This site on the DUF177 domain-containing protein from Campylobacterales posed a mixed chemical problem. An acidic loop presented carboxylates, backbone polar groups and nonpolar side chains close together, beside a helix bearing further glutamates. A binder had to accommodate all of these on one surface.

Target sequence: MKIEFRKLPTVKKDFSTSLLSVKFEGTFCKISSTLAKFETTLRGTIECACCRCSETDTLDLDETFDFLVSDRVHKNEESEDLIIELNNDIIDFDEIIQSEVASFQSEYYLCDTCKENNEDFEKEF

Starting 74-residue minibinder: GIRQQIREVKKSIKEAKSIKDGIQRDMRFVRQNFPPDDARANAVLAILKLRLAILLRYNRRLRKELKALKEALN

Structure prediction before any mutation:
């Protein structure tokens, strides 16, 4: 699903979309002519790989996150939120899901088997 | 204590904002100077997008921690 920034409503609007096994839901609206706010949840399951053995495992996601997007360069020093600059003034919801999933998949993860083996290896030395 | 931890988290949030500005500046540079079908440019953009997503999640953790610390102060 893609929406042009200019077409975003000024009143909160609900959205729900999914990609693979992940559901991305929440609200969005413009808060100024150049800023829009998303208040969202990301729920579902994703695949992850053990950093030691590369075996595929699953991770349950239940994340609440909000973020700001802008159609231009924004040097707002007053907000503690990070403002995401849009490419070509388009909000691509599938790209957002993929980026968030990738960020979780990039974390260091050991499966239960490798975690146990790593402890045993250290004891033997 | 709590007040020092609040100051440290606020400093980390400010640093994350600076890193975000740098990542997005680099993304703008690549988009403005290379055609959209350039394979190397697209590989660099993919790395920058991933770093940005990691940074956004880190910032959300910091904001949650800051809220918890402020509540503990009361």
């Amino acid at each position: 699903m893609k929406i042009e920034f200019r077409k975003l409503p000024t009143v909160k609007k609900d959205f729900s979309t999914s990609l693979l096994s992940v559901k991305f839901e929440g609200t969005f609206c413009k808060i100024s002519s150049t800023l829009a706010k998303f208040e969202t949840t990301l729920r579902g399951t994703i695949e992850c790989a053990c950093c030691r053995c590369s075996e595929t495992d699953t991770l349950d996601l239940d994340e609440t996150f909000d973020f700001l997007v802008s159609d231009r360069v924004h040097k707002n020093e007053e907000s503690e939120d990070l403002i995401i600059e849009l490419n070509n003034d388009i909000i691509d919801f599938d790209e957002i899901i993929q980026s968030e999933v990738a960020s979780f998949q990039s974390e260091y993860y050991l499966c239960d088997t490798c975690k146990e083996n790593n402890e045993d290896f250290e004891k033997e030395f | 204590g709590i007040r020092q931890q609040i100051r440290e988290v606020k400093k980390s949030i400010k640093e994350a904002k600076s890193i975000k500005d740098g990542i997005q500046r680099d993304m703008r540079f690549v988009r403005q100077n290379f055609p959209p079908d350039d394979a190397r440019a697209n590989a660099v953009l993919a790395i920058l997008k991933l770093r940005l997503a990691i940074l956004l999640r880190y910032n959300r953790r910091l904001r949650k921690e800051l809220k918890a610390l402020k509540e503990a102060l009361n």

All structures and binding effects reported here came from computation, not measurement. In the starting model, binder helix 1 lay along the target loop, while helix 2 reached both the loop and the helical stretch from target E95 to S106. A script chose the replacements, and each mutant was built on and compared with the incumbent, the best design up to that point. Replacements always refer to the binder.

## Mutant 1: K20L

Our model suggested that K20L greatly enhanced recognition of the target. In helix 1, the lysine had rested against target L82 and hydrogen-bonded to the backbone of target I83. Leucine gave up that bond but kept the L82 contact. Elsewhere, binder R63 gained a hydrogen bond to the target E80 backbone, and binder L55 left L82. A nonpolar partner plausibly suited L82 better than a charged one, which is costly to shield from water. K20L was carried forward.

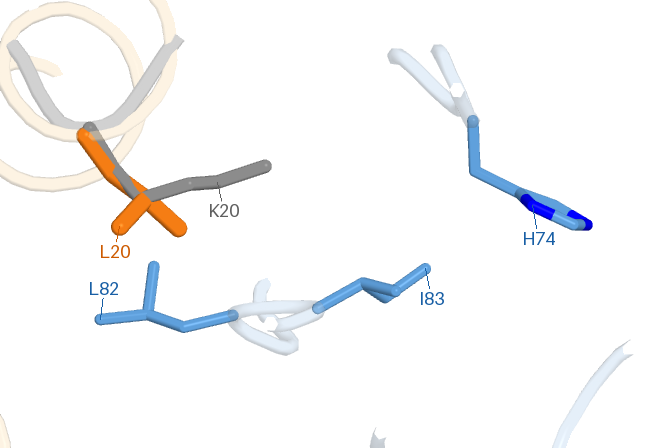
K20L with target H74, L82 and I83; in all close-ups the old side chain is gray, the new one orange and target residues blue. These views use one predicted model apiece and draw its polar contacts as dashes; some don't hold up in repeat predictions, and the text doesn't count them.

## Mutant 2: K10R+Y58E+R63K

Predicted binding after K10R+Y58E+R63K was essentially unchanged. Binder R10, in helix 1, formed a new salt bridge with target E80. In helix 2, position 63 traded its hydrogen bond to the E80 backbone for a salt bridge with target D81, and position 58 still made no lasting contact. Exposed ion pairs compete with water, which may explain the lack of net benefit. The incumbent stayed.

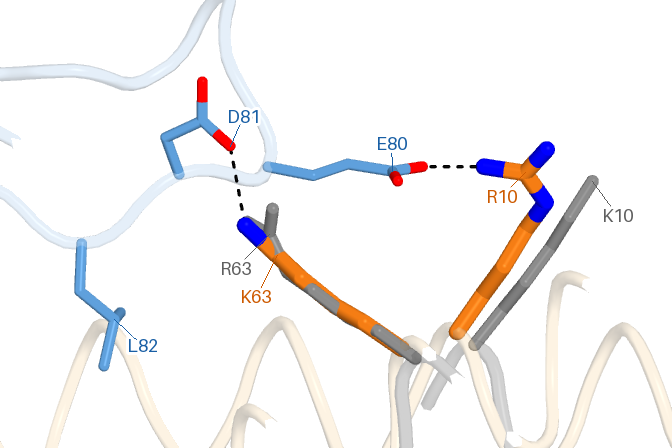
R63K and K10R with target E80, D81 and L82.

## Mutant 3: L56F

L56F was a probable impairment to binding, according to the model. Phenylalanine at this helix 2 position touched target L82 and I84, just as leucine had. However, binder K49 lost its packing against target E95, and binder R57 lost a hydrogen bond to target S103. The larger ring may have disturbed the seating of the helix without finding new partners. Leucine was retained.

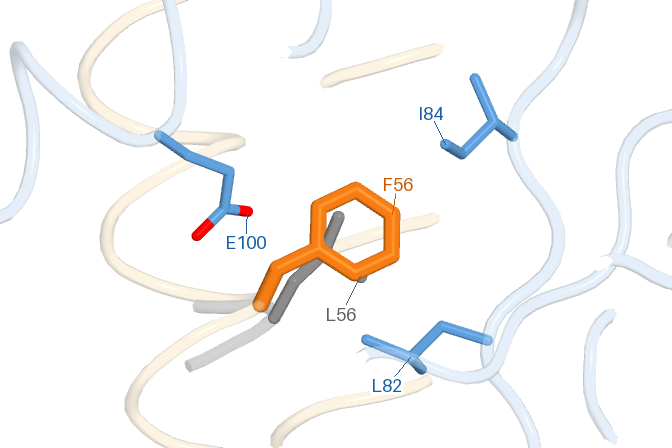
L56F with target L82, I84 and E100.

## Mutant 4: R31H+K49H+R57Y

Next came R31H+K49H+R57Y, which sharply worsened predicted binding. Binder H31, in helix 1, only grazed target N87, and H49 lost the salt bridge to target E95. Y57 lay against target S103 and E107 but lacked the arginine's hydrogen bonds to the former and salt bridge to the latter. The binder also shifted on the target. Removing three positive charges facing an acidic surface was a likely cause, although their separate costs were unresolved. None was kept.

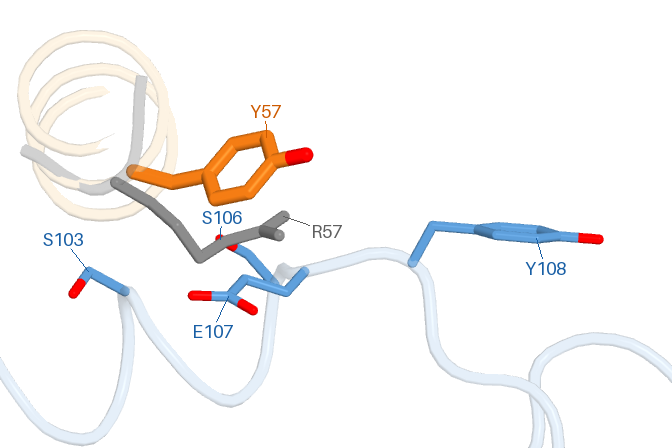
R57Y with target S103, S106, E107 and Y108, the old binder superimposed on the new pose.

## Mutant 5: K10S+L52F+N59F

When K10S+L52F+N59F was introduced, the computed verdict for binding was improvement. Binder F52 reached target I84, whereas the leucine had made no stable contact, and F59 replaced a polar asparagine against target L82. S10 only brushed target E80. The two helix 2 rings may have covered the loop's nonpolar side chains more fully, even though binder L56 lost its packing on L82. No single replacement could be credited, and all three entered the incumbent.

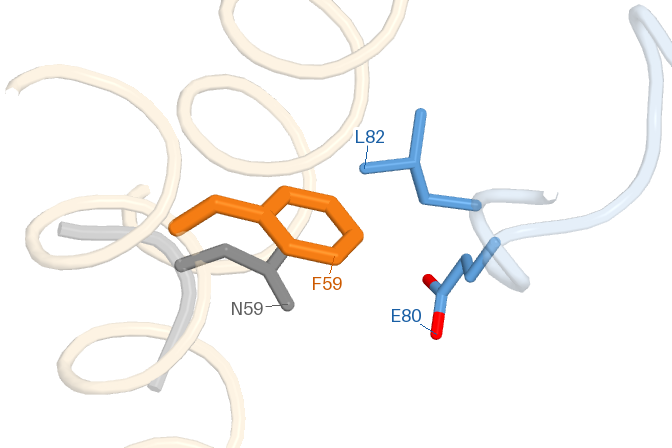
N59F with target E80 and L82.

## Mutant 6: R57W+F59I

With R57W+F59I, the binder was predicted to hold the target far more loosely. Tryptophan still lay against target S103, with a backbone hydrogen bond, but lost the salt bridge to target E107 and the contact with target F104. The smaller I59 scarcely reached target L82, and binder L20 also left that residue. Both charge pairing and nonpolar coverage had diminished, and either could have been responsible. The mutant was discarded.

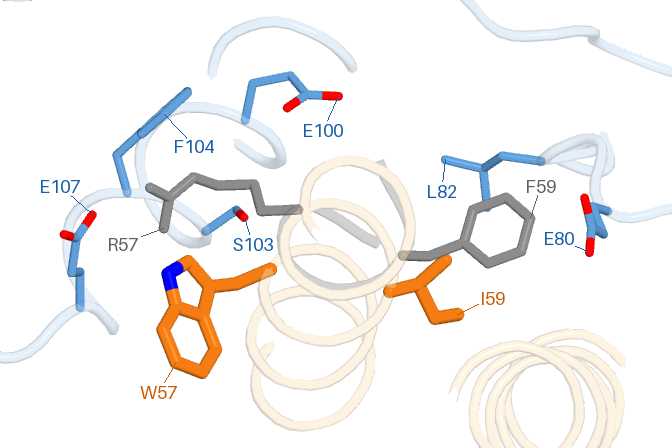
R57W and F59I with target E80, L82, E100, S103, F104 and E107.

## Mutant 7: Q24R

Our model suggested that Q24R severely hindered recognition of the target. This helix 1 glutamine had hydrogen-bonded to the backbone of both target I83 and E85. Arginine made neither bond and instead lay against target I84, while binder R28, R31 and K49 each lost a contact. A new salt bridge from binder R25 to target E85 did not compensate. The position appeared to need an amide of the right reach, which can both donate and accept hydrogen bonds. Q24 was retained.

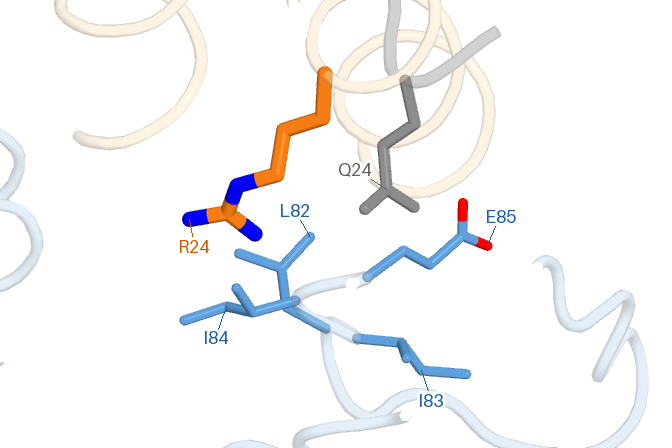
Q24R with target L82, I83, I84 and E85.

## Mutant 8: K14E+L20I

Predicted binding after K14E+L20I was reduced. Binder I20 still touched target L82, and position 14 remained marginal, grazing target E77 instead of E80. Between them in helix 1, binder K17 rearranged its contacts with the loop. The charge reversal near target glutamates may have been unfavorable, or isoleucine's branching close to the backbone may have fitted less well. Neither replacement was adopted.

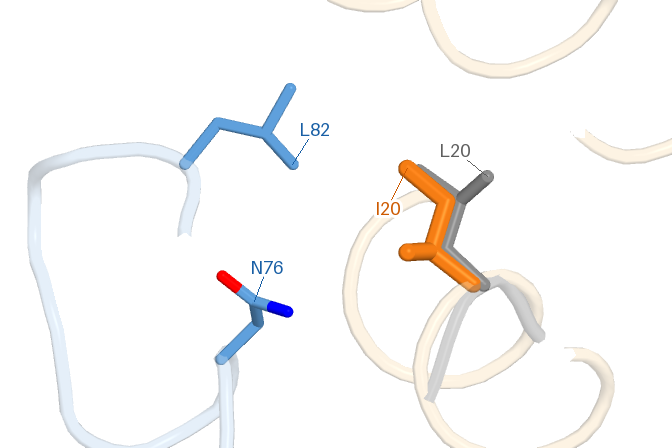
L20I with target N76 and L82.

## Mutant 9: L20Q+R61T

L20Q+R61T amounted to a large predicted impairment. Glutamine kept the contact with target L82 but placed a polar group against that nonpolar side chain. In helix 2, the short, neutral T61 lost the arginine's salt bridge to target E107. Both changes were plausible liabilities, and the incumbent stood.

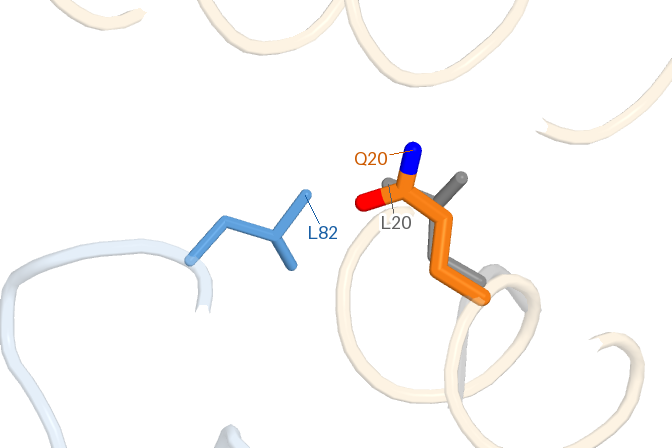
L20Q with target L82.

## Mutant 10: D21V+R63K

D21V+R63K, in turn, improved predicted binding. Binder V21 only skimmed target L82, like the aspartate before it, and K63 preserved the arginine's bonds to the target E80 backbone and D81. Binder K17 gained hydrogen bonds to the backbone of target S79 and D81 while shedding some packing. Contacts at the replaced positions did not explain the gain. Removing a carboxylate beside an acidic loop may have helped, but D21V was never tested alone. Both replacements were carried forward.

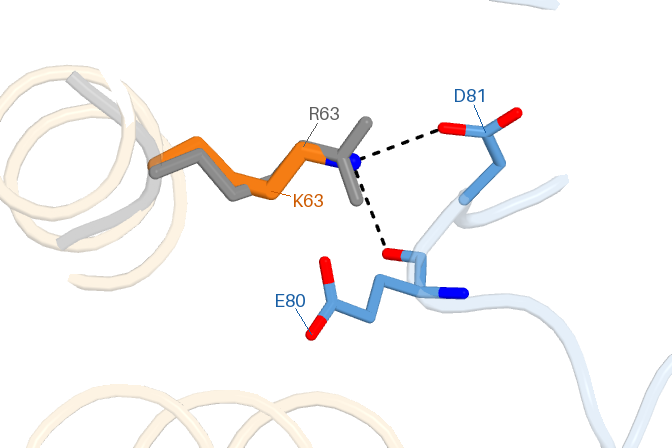
R63K with target E80 and D81.

## Mutant 11: Q24H+F59W+K64G

When Q24H+F59W+K64G was introduced, the computed verdict was a large impairment. Binder H24 touched target I84 but made neither of the glutamine's backbone hydrogen bonds. W59 added contact with target D81, while G64 lost the lysine's hydrogen bond to the backbone of target T64. The losses at position 24 echoed those of Q24R, although glycine could also have weakened helix 2. The incumbent was kept.

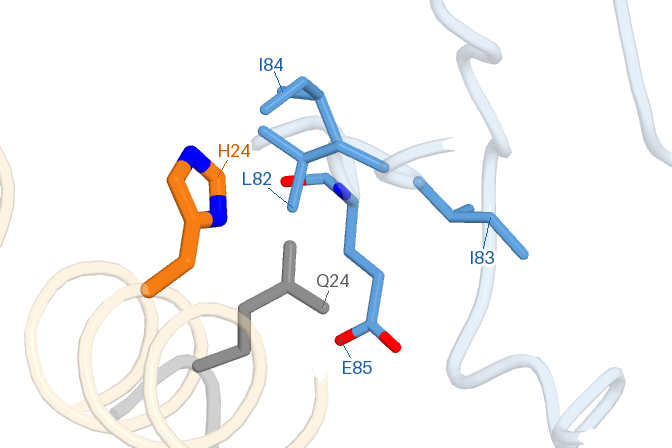
Q24H with target L82, I83, I84 and E85.

## Mutant 12: Q24N+L56K

With Q24N+L56K, the modelled complex was much weaker. Asparagine, one methylene shorter than glutamine, held the backbone of target E85 but not that of I83. Binder K56 gained a hydrogen bond to target S99 and a salt bridge to target E100, yet the pose shifted and binder K49 lost its pairing with target E95. The shorter amide, or a charge introduced near the loop's nonpolar residues, may have upset the fit. The pair was dropped.

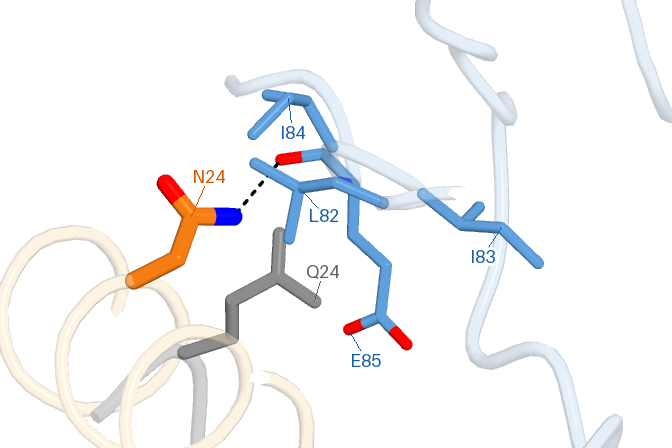
Q24N with target L82, I83, I84 and E85.

## Mutant 13: D38N+I47T

Our model suggested that D38N+I47T did not appreciably affect recognition of the target. Position 38 lay in the binder's connecting loop and position 47 in helix 2, and neither engaged the target before or after. Removing a negative charge away from the interface thus brought no evident benefit. The incumbent stayed.

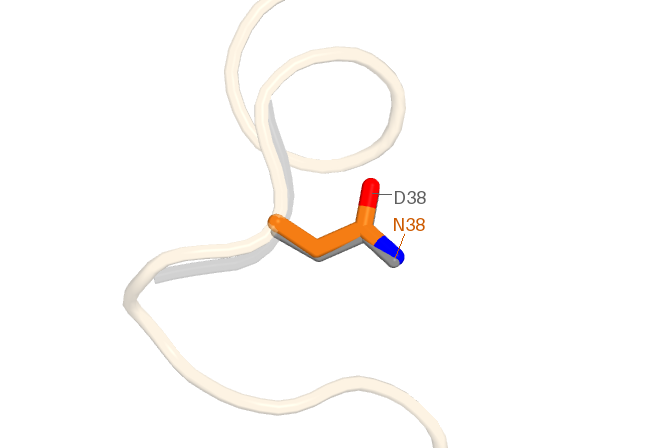
D38N, with no target residue near enough to be drawn.

## Mutant 14: S10K+K49W+F52Q

Predicted binding after S10K+K49W+F52Q was greatly reduced. Binder W49 lay against target I84 and E95 but could not form the lysine's salt bridge. Q52 merely grazed I84, whereas the phenylalanine had by then settled against target L82, and K10 made no lasting contact. The added bulk at position 49 apparently did not offset losing an ion pair and a nonpolar contact. None was retained.

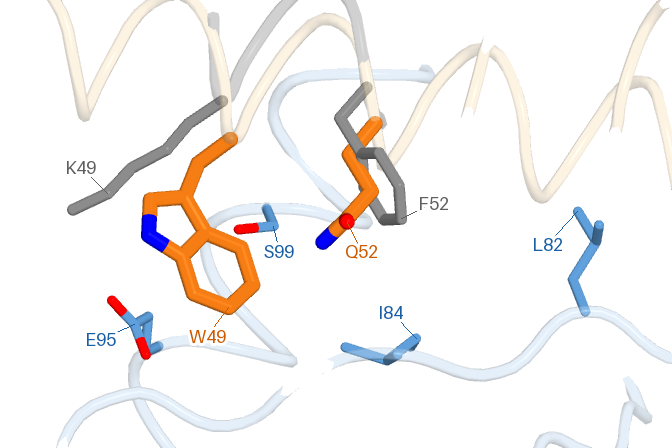
K49W and F52Q with target L82, I84, E95 and S99.

## Mutant 15: L20F+R31M

L20F+R31M was a probable large impairment in the model. Binder F20 and M31 kept the existing contacts with target L82 and N87, respectively, so these offered little explanation. However, binder F52 lost L82, and binder K17 lost a hydrogen bond to target N76. Another ring may have crowded the space around L82, and the loss of the arginine's charge may have contributed. The mutant was set aside.

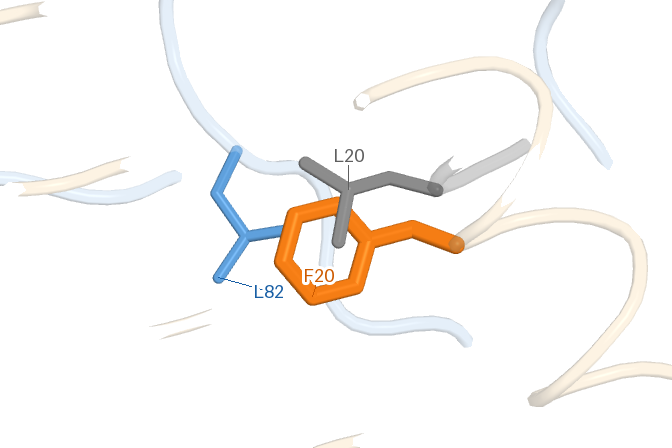
L20F with target L82.

## Mutant 16: I13L+A53T+R57P

I13L+A53T+R57P markedly worsened predicted binding. Binder L13 preserved contact with target E80, while T53 lay against target A102 and S103 instead of S99. P57 still touched S103 but lost the arginine's hydrogen bond there and its salt bridge to target E107. Proline also lacks the backbone NH that a helix needs, and distortion of helix 2 could explain the contacts lost by binder L50 and I54. The incumbent remained.

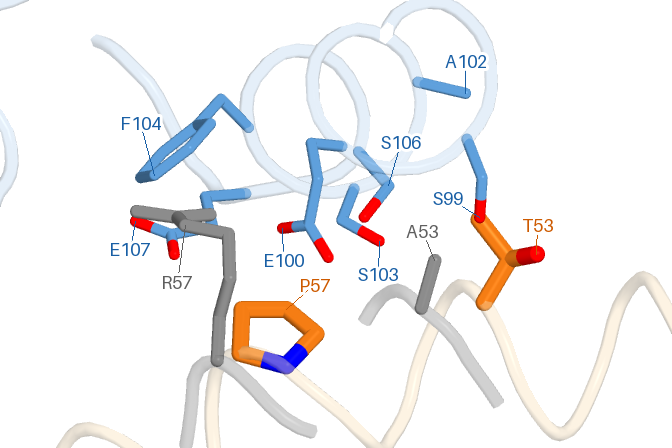
R57P and A53T with target S99, E100, A102, S103, F104, S106 and E107.

## Mutant 17: Q24Y+R31Q

When Q24Y+R31Q was introduced, the computed verdict was much poorer binding. Binder Y24, like histidine earlier, touched target I84 without bonding to the loop backbone. Q31 left target N87, and binder R28 switched its salt bridge from target E85 to E95. Packing again seemed no substitute for the glutamine's paired hydrogen bonds, though R31Q may have shared the cost. Neither was kept.

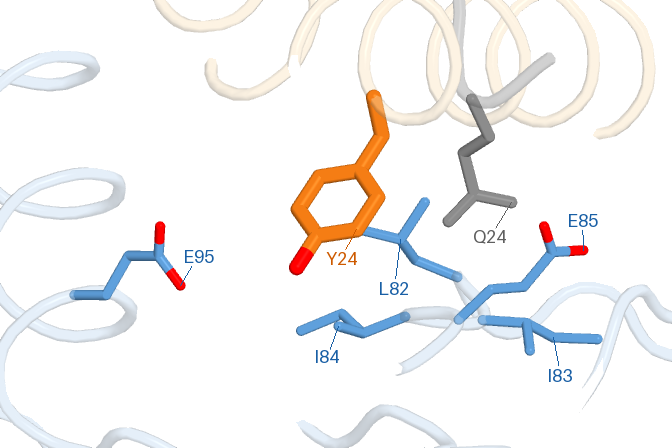
Q24Y with target L82, I83, I84, E85 and E95.

## Mutant 18: K17L+Q24R+A53N

With K17L+Q24R+A53N, the binder was expected to bind far more loosely. Binder K17 had hydrogen-bonded to the backbone of target N76, S79 and D81, and leucine could only rest against target E80 and L82. R24 retained just the bond to target I83, while N53 contacted target A102 and S103 instead of S99. Because Q24R alone had been strongly unfavorable, the cost of the other two could not be judged. The incumbent stood.

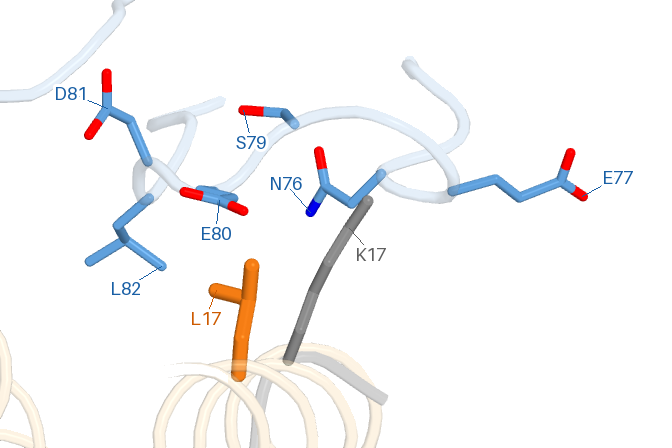
K17L with target N76, E77, S79, E80, D81 and L82.

## Final design and site requirements

The best design was mutant 10, which differed from the start by K10S+K20L+D21V+L52F+N59F+R63K. Its predicted binding was far better than that of the starting design, and its interface was modelled with confidence.

Final sequence: GIRQQIREVSKSIKEAKSILVGIQRDMRFVRQNFPPDDARANAVLAILKLRFAILLRYFRRLKKELKALKEALN

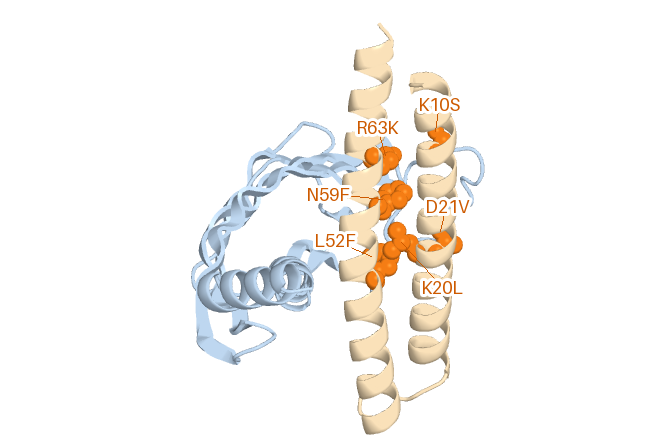
The final complex, with the target pale blue, the binder pale orange and side chains differing from the start as orange spheres.

The predictions favored a nonpolar cluster around target L82, formed by binder L20, F52 and F59. Beside it, they favored polar groups matched to the loop backbone: binder Q24 bridging target I83 and E85, and binder K17 reaching target N76, S79 and D81. Support was most direct for L20 and Q24, where single replacements were tested.

Around this core, the favored design paired binder R28, K49, R57, R60 and K63 with target E85, E95, E107, E100 and D81, respectively. It also kept R31 against target N87 and a small alanine at position 53 against target S99. Evidence for these residues came from combined replacements or from modelled contacts alone.

The predictions argued against replacing Q24 or enlarging L56 to phenylalanine. Less directly, they disfavored altering L20, removing the basic side chains at positions 31, 49 and 57, and placing proline or glycine in helix 2. New salt bridges were not sufficient in themselves, and the favored binder combined well-placed charges with nonpolar side chains sized to fit the loop.